# An antibody at the surface of CutA

We start with an antibody Fv whose loops rest mainly against a helix near the C-terminus of its target, the divalent-cation tolerance protein CutA from a Nitrososphaerota archaeon. Every structure and binding outcome we discuss is computed, not measured.

Here is the target: MGPIPDLLTVSLWLVLTTIRRAKAAPLAKAAVKRRLAACGSISQVRSIYSWKRTLRDEAEALIIFKTTKEKVPQLRTFLEKEHPYETPEIIEVEVARVNAQYLSWVVESVAA

And here is the starting design: VH: EVQLVESGGGLVQPGGSLRLSCAASGFTVSESFMHWVRQAPGKGLEWVGAILGNMKMWNYADSVKGRFTISADTSKNTAYLQMNSLRAEDTAVYYCARFRIGPREPKKDYWGQGTLVTVSS VL: DIQMTQSPSSLSASVGDRVTITCRASQVVDNALAWYQQKPGKAPKLLIYAVSKLQSGVPSRFSGSGSGTDFTLTISSLQPEDFATYYCQQFSIFLLTFGQGTKVEIK

Modelled complex:
Amino acid sequence: MGPIPDLLTVSLWLVLTTIRRAKAAPLAKAAVKRRLAACGSISQVRSIYSWKRTLRDEAEALIIFKTTKEKVPQLRTFLEKEHPYETPEIIEVEVARVNAQYLSWVVESVAA
Amino acid sequence: EVQLVESGGGLVQPGGSLRLSCAASGFTVSESFMHWVRQAPGKGLEWVGAILGNMKMWNYADSVKGRFTISADTSKNTAYLQMNSLRAEDTAVYYCARFRIGPREPKKDYWGQGTLVTVSS
Amino acid sequence: DIQMTQSPSSLSASVGDRVTITCRASQVVDNALAWYQQKPGKAPKLLIYAVSKLQSGVPSRFSGSGSGTDFTLTISSLQPEDFATYYCQQFSIFLLTFGQGTKVEIK
């Protein structure tokens, strides 16, 4: 049995990734079904970046996963394995403050 | 559909021990926050503690820390309150409870009927 | 720890009266504030959650309000079945705290 975190140290984390629009929902559903995140919110974005001296302008989806600090490593590993891009964006953000009822729901949703 | 049934209360001497059970149906105990709340005769409600995920996360009121332990048995879908070093002021009706919270649904409470613990010489 | 203090400790009222019970937190709390009704020999019953949201099946004569440290339960026209003890309860991420209770008795 691994470490049991004290409820007093529980925090909300966001994990952000971008992906082709058609692939966003399946990836988010898989993460939530495996209880790696309580929620994966999907938004349409345009990604503008430079690659090999060419300006790219691409239609993508942004997934914002809501999860706990404890689950972030497993979610990272899942995304590294299952994300279709060669070098996927995986940005982990600690949330400074969240309302207590929402955090309680997130914690319960990823309990296994 | 959801039910919580406490058992195991009774008379115990100061310094003794007692284990209460909370048998649950209609949801999975090991994946839920499970709470214990007590009420001394003629007094108000006092939160005792909570557990989530079969000992993954827990907390207790200061008045019981070090003496009480909440646990769960997945195979029996049952939560437990182990009470050690009992004192007269631990005399109370003990309830188990589940407070279901979701961002898109109304809050829903489930309480057992309570079980009486009397700590007396 | 957050302390929840209710006022009054008890009150006497007649059927039809407007009843107001207050709850004060020792610190600012978010909207995770609930009100419970308890009758002798019974488990508490949730009336209001998130400060002002009425639980399903609870009559509309019950209402809740407040923010910060001060919260109020109001019964607009007291009915015979409303004679009970009322508790406020706040939820923090790691603790639940109940007020000491307010007993509403028939005059």

Numbering runs sequentially along each chain, without an antibody scheme.

Heavy-chain Phe33 lies against target Val107 and Glu108, with a backbone hydrogen bond to the latter. Heavy-chain Ile101 meets target Gln101, while light-chain Phe91 covers target Ala100, Gln101 and Ser104. Salt bridges join heavy-chain Glu31 to target Arg35, and heavy-chain Arg98 to target Glu108.

We compare each variant with the parent sequence, meaning the best design up to that point.

## Along the target helix

Take asparagine in place of heavy-chain Phe33 and tryptophan in place of light-chain Phe94. This variant is expected to be a weaker binder. The original rings meet the helix and target Val10, respectively. The variant cannot be placed reliably, so we have no new contacts to explain the result.

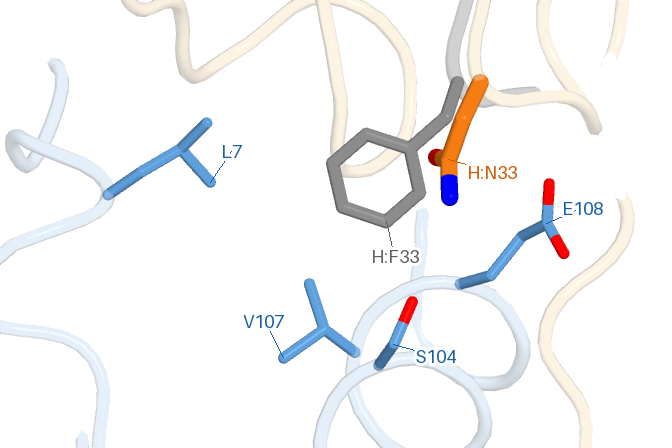
Asparagine in place of heavy-chain Phe33, overlaid on the parent pose near target Val107 and Glu108, with the old side chain gray, the new orange and the target blue. Only one of the repeated predictions is pictured each time, with dashes for its possible hydrogen bonds; the text counts only contacts that most of the models share.

Next come lysine in place of heavy-chain Ser32 and leucine in place of heavy-chain Met57. The predicted effect is positive, and both enter the parent sequence. Lysine lies against target Glu108, which serine only grazes; its length and positive charge plausibly suit that acidic neighbor. Leucine makes lighter contact with target Val10, and heavy-chain Arg98 loses its salt bridge. We cannot credit either mutation alone.

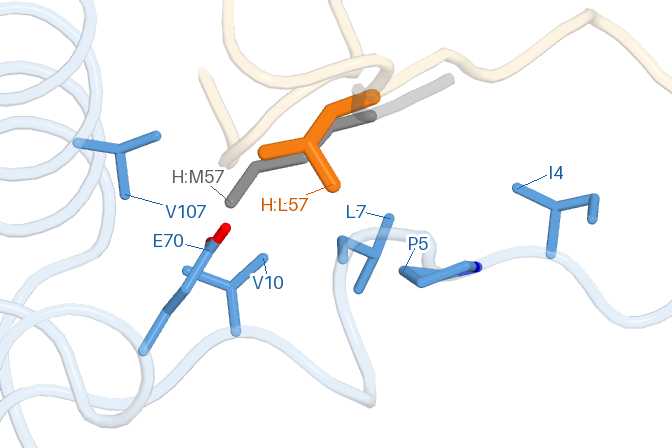
Leucine in place of heavy-chain Met57, near target Leu7, Val10 and Val107.

Now we have leucine in place of heavy-chain Phe33, with glutamine, valine and glutamate in place of light-chain Phe91, Ile93 and Phe94. We expect a weaker binder. Leucine keeps the backbone hydrogen bond but loses target Ser104 and Val107, and glutamine merely brushes target Ala100. Reduced aromatic coverage of the helix is a likely cost.

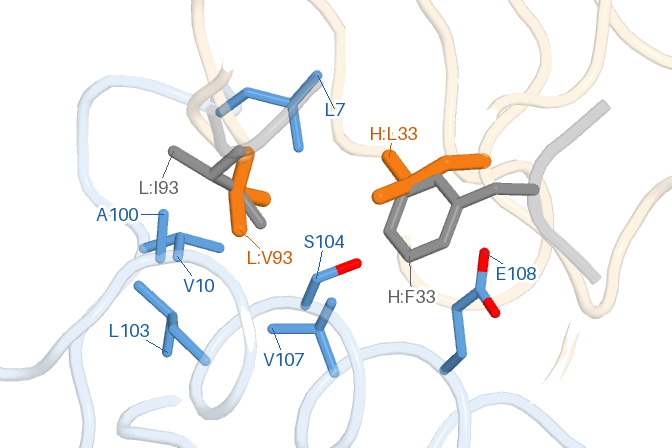
Leucine in place of heavy-chain Phe33 and valine in place of light-chain Ile93, near target Leu103, Ser104 and Glu108.

Consider phenylalanine in place of heavy-chain Ile101. This variant is expected to be a stronger binder and becomes the parent sequence. The ring keeps contact with target Gln101 and also reaches Ser104. Here the credit belongs to a single mutation, probably because a broad, flat side chain covers more helix, even though some packing is lost elsewhere.

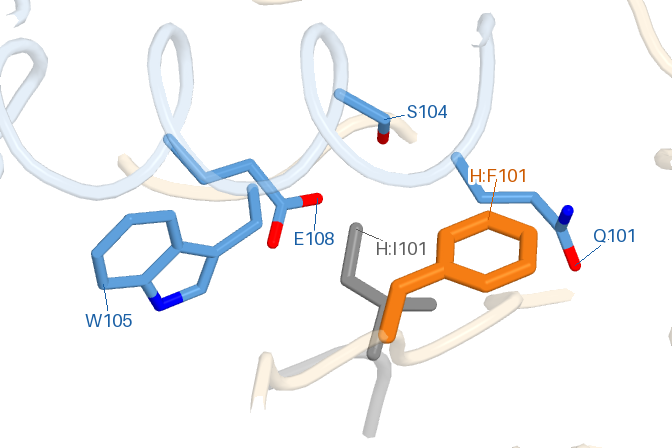
Phenylalanine in place of heavy-chain Ile101, beside target Gln101, Ser104 and Trp105.

## Around the second heavy-chain loop

With methionine in place of heavy-chain Leu57 and threonine in place of heavy-chain Trp58, predicted binding is essentially unchanged, and the parent sequence stays. Methionine meets target Val10 just as leucine does. Threonine gives up the tryptophan's contacts with target Ile4, Pro5 and Asp6, which suggests that covering this stretch adds little.

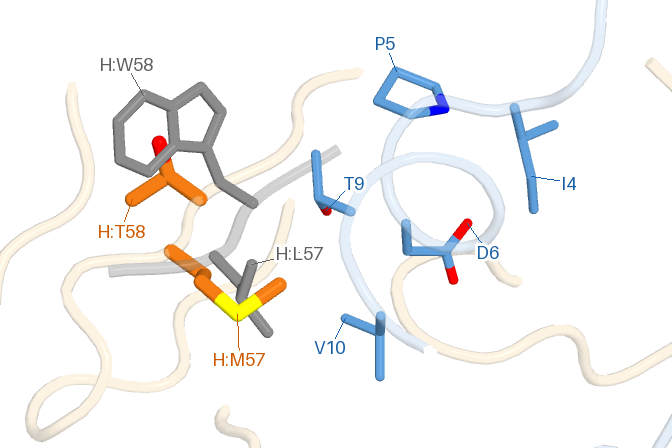
Methionine and threonine in place of heavy-chain Leu57 and Trp58, near target Ile4, Pro5, Asp6 and Val10.

Next, put isoleucine, lysine and threonine in place of heavy-chain Thr28, Gly53 and Trp58, and leucine in place of light-chain Ile93. Together they have a positive predicted effect, and all are carried forward. Heavy-chain positions 28 and 53 make no lasting contact before or after, and the new threonine only skims target Pro5. The leucine trades target Val107 for Leu7 while keeping Val10, Leu103 and Ser104. It may fit this largely hydrophobic patch better, but its contribution is not isolated.

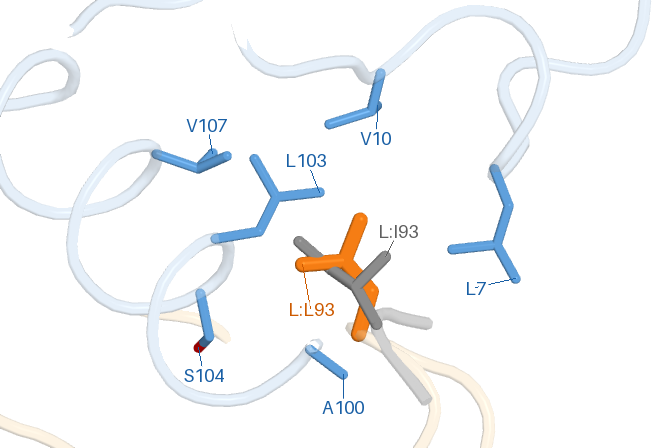
Leucine in place of light-chain Ile93, among target Leu7, Val10, Leu103 and Ser104.

Now take glutamine in place of heavy-chain Phe33, isoleucine in place of both heavy-chain Leu52 and Met55, and serine in place of light-chain Ala32. The predicted effect is negative. Glutamine gains a hydrogen bond to target Ser104, and serine gains one to target Gln101. However, the ring's packing against target Val107 and Glu108 disappears, as does the methionine's against target Glu70. The added polar contacts apparently do not repay that loss.

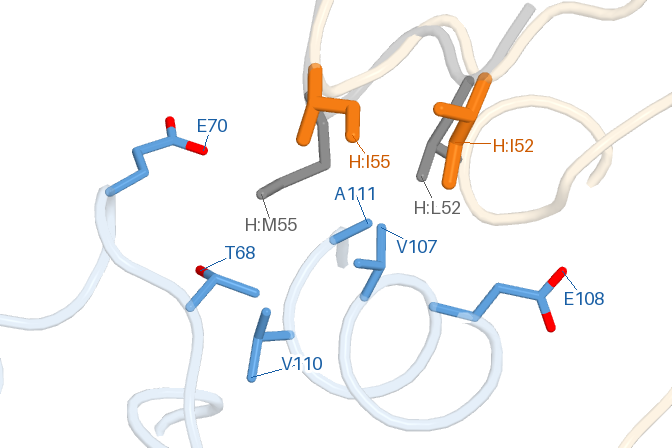
Isoleucines in place of heavy-chain Leu52 and Met55, near target Glu70, Glu108 and Ala111.

## Around the light-chain loops

What about leucine in place of light-chain Phe91 and tyrosine in place of light-chain Phe94? This pair is expected to give a weaker binder. Tyrosine keeps target Leu7 and adds Leu8. The new leucine, though, hardly reaches target Ala100 and leaves Ser104, so it may be too small to stand in for the ring.

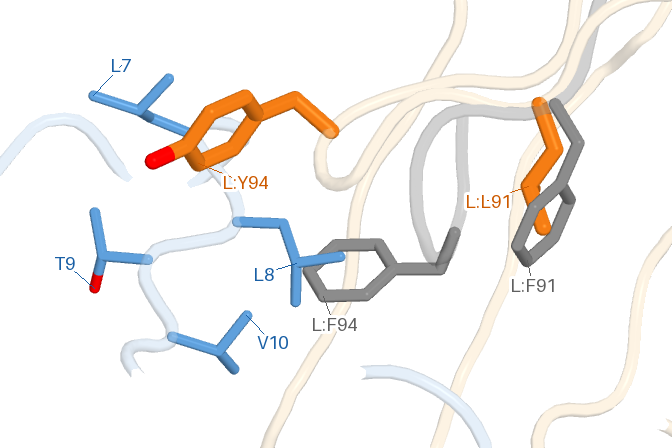
Leucine and tyrosine in place of light-chain Phe91 and Phe94, with the parent overlaid on the new pose, near target Leu7, Leu8 and Val10.

For histidine in place of light-chain Phe91 and phenylalanine in place of light-chain Leu95, the predicted effect is negative. The new phenylalanine finds target Pro3, but histidine retains only a glancing contact with target Ala100. A smaller, more polar ring seems a poor substitute on this part of the helix.

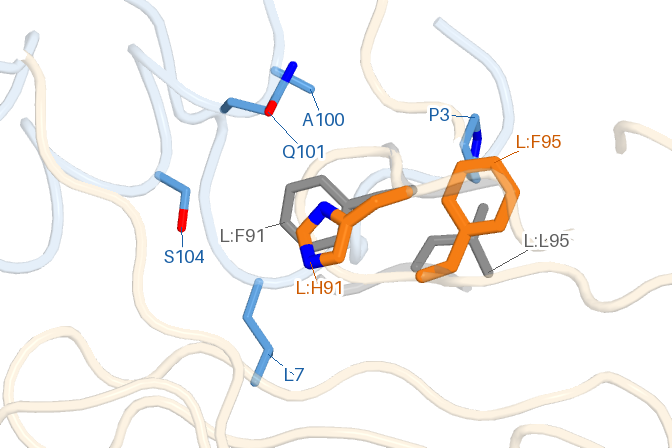
Histidine and phenylalanine in place of light-chain Phe91 and Leu95, near target Pro3, Ala100 and Ser104.

Then we have histidine in place of heavy-chain Leu52 and glutamine in place of light-chain Ala50. The predicted effect is neutral, and neither is kept. Histidine sits more loosely on target Ala111, while glutamine, like alanine, just brushes target Gln101. Salt bridges to target Arg35 and Glu108 return elsewhere, perhaps offsetting the looser packing.

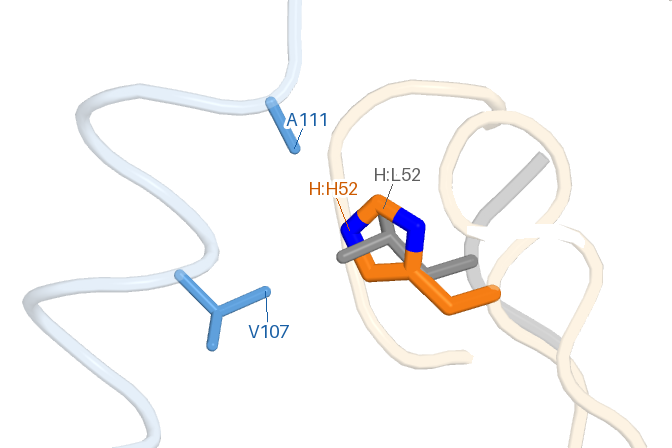
Histidine in place of heavy-chain Leu52, beside target Val107 and Ala111.

## The third loops and their neighbors

Here, isoleucine goes in place of both heavy-chain Thr58 and Phe99, glutamate in place of heavy-chain Phe101, and tyrosine in place of light-chain Leu95. We expect a much weaker binder. Tyrosine reaches target Leu7, but none of the new heavy-chain residues holds a contact. The likeliest cost is exchanging the ring on target Gln101 and Ser104 for a charge that neither can balance.

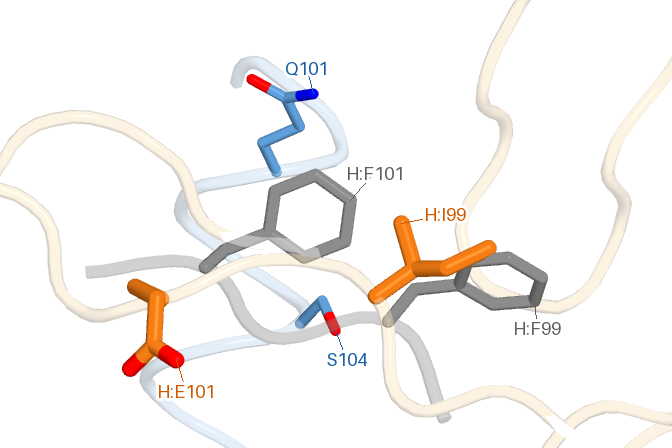
Isoleucine and glutamate in place of heavy-chain Phe99 and Phe101, near target Gln101 and Ser104.

Now consider isoleucine in place of heavy-chain Thr58 and glycine in place of light-chain Phe94. The predicted effect is positive, giving us a new parent sequence. Local contacts do not explain it: isoleucine has no stable partner, and glycine scarcely meets target Leu7. Elsewhere, heavy-chain Glu31 regains its salt bridge to target Arg35, and heavy-chain Leu52 and Asn54 pick up target Val107 and Ala112. Removing bulk may let the antibody settle differently.

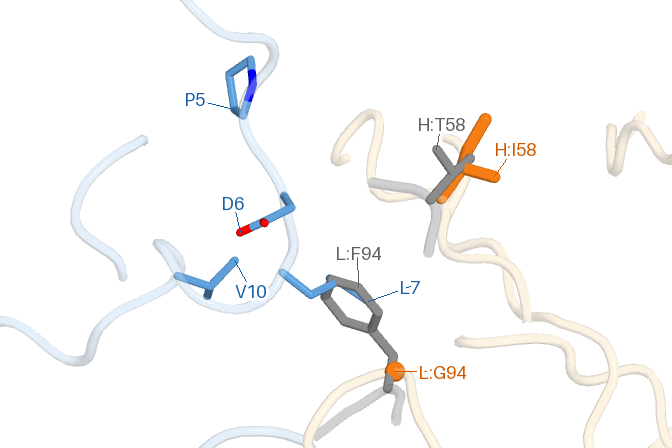
Glycine in place of light-chain Phe94 and isoleucine in place of heavy-chain Thr58, near target Pro5 and Leu7.

## Around the first heavy-chain loop

Take leucine in place of both heavy-chain Phe33 and Phe101, asparagine in place of heavy-chain Leu57, and arginine in place of light-chain Gly94. The predicted effect is strongly negative. Heavy-chain position 33 loses target Leu7 and Val107, position 101 loses target Gln101, and position 57 loses target Val10. Arginine adds no packing. Leucine is hydrophobic, but it probably lacks the breadth these rings supply.

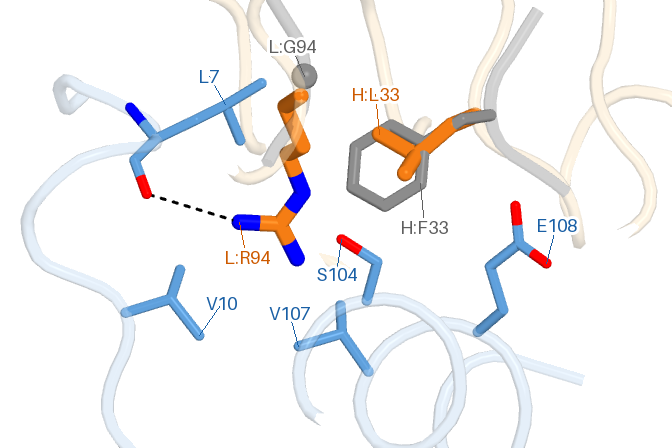
Leucine in place of heavy-chain Phe33 and arginine in place of light-chain Gly94, near target Leu7, Val107 and Glu108.

With aspartate in place of heavy-chain Lys32 and tyrosine in place of light-chain Phe91, the variant is expected to be a far weaker binder. No dependable pose emerges, so we can only reason from the parent. Aspartate might repel target Glu108, and tyrosine's hydroxyl might crowd the surface around target Ala100 and Ser104.

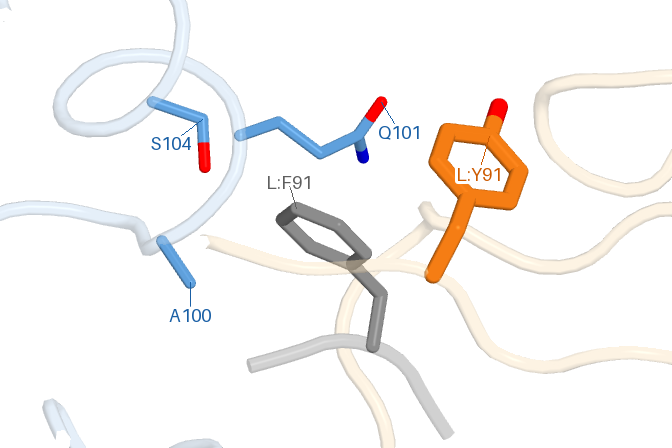
Tyrosine in place of light-chain Phe91, near target Ala100, Gln101 and Ser104.

Next come serine in place of heavy-chain Glu31, tyrosine in place of both heavy-chain Phe33 and Leu57, and aspartate in place of light-chain Gly94. These have a large negative predicted effect. Serine cannot keep the salt bridge to target Arg35, and both tyrosines and the aspartate lose touch with target Leu7. A new hydrogen bond from heavy-chain Tyr57 to target Glu70 apparently does not compensate.

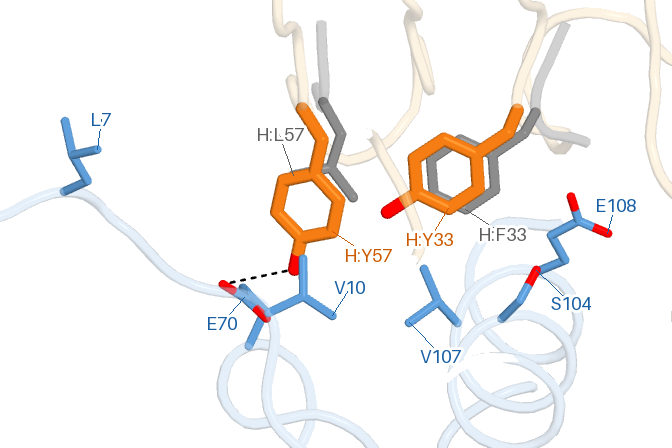
Tyrosines in place of heavy-chain Phe33 and Leu57, near target Leu7, Glu70, Val107 and Glu108.

## The whole interface

The best design is the variant that introduces light-chain Gly94. It also carries light-chain Leu93 and heavy-chain Ile28, Lys32, Lys53, Leu57, Ile58 and Phe101. Its interface is modelled with confidence, and it is expected to be a much stronger binder than the starting design.

Here is its sequence: VH: EVQLVESGGGLVQPGGSLRLSCAASGFIVSEKFMHWVRQAPGKGLEWVGAILKNMKLINYADSVKGRFTISADTSKNTAYLQMNSLRAEDTAVYYCARFRFGPREPKKDYWGQGTLVTVSS VL: DIQMTQSPSSLSASVGDRVTITCRASQVVDNALAWYQQKPGKAPKLLIYAVSKLQSGVPSRFSGSGSGTDFTLTISSLQPEDFATYYCQQFSLGLLTFGQGTKVEIK

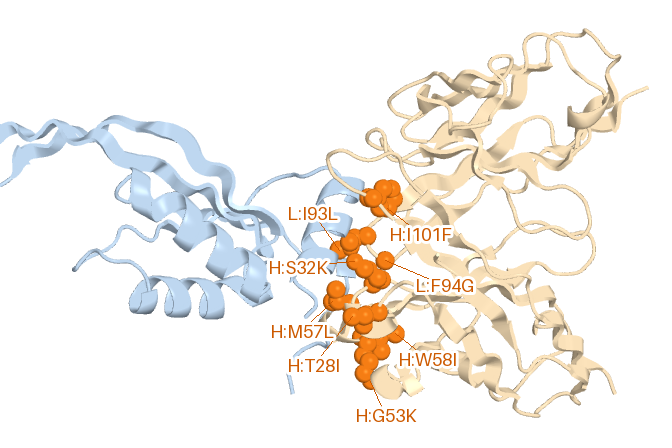
The final complex, with the target pale blue, the binder pale orange and side chains that differ from the start as orange spheres.

So what does CutA want? The predictions favor phenylalanines along its helix: heavy-chain Phe33 over target Val107 and Glu108, heavy-chain Phe101 over target Gln101 and Ser104, and light-chain Phe91 over target Ala100 and Ser104. Only heavy-chain Phe101 is tested alone; the other preferences are inferred from combined mutations.

Around those rings, the predictions favor aliphatic side chains at heavy-chain 57 and light-chain 93, facing target Leu7 and Val10, and glycine at light-chain 94. They also favor complementary charges, with heavy-chain Glu31 by target Arg35 and heavy-chain Lys32 by target Glu108. A large ring at heavy-chain 58 appears dispensable.

They argue against shrinking the central rings, making them polar, or placing an acid beside target Glu108. On this surface, extra hydrogen bonds do not appear to make up for lost packing.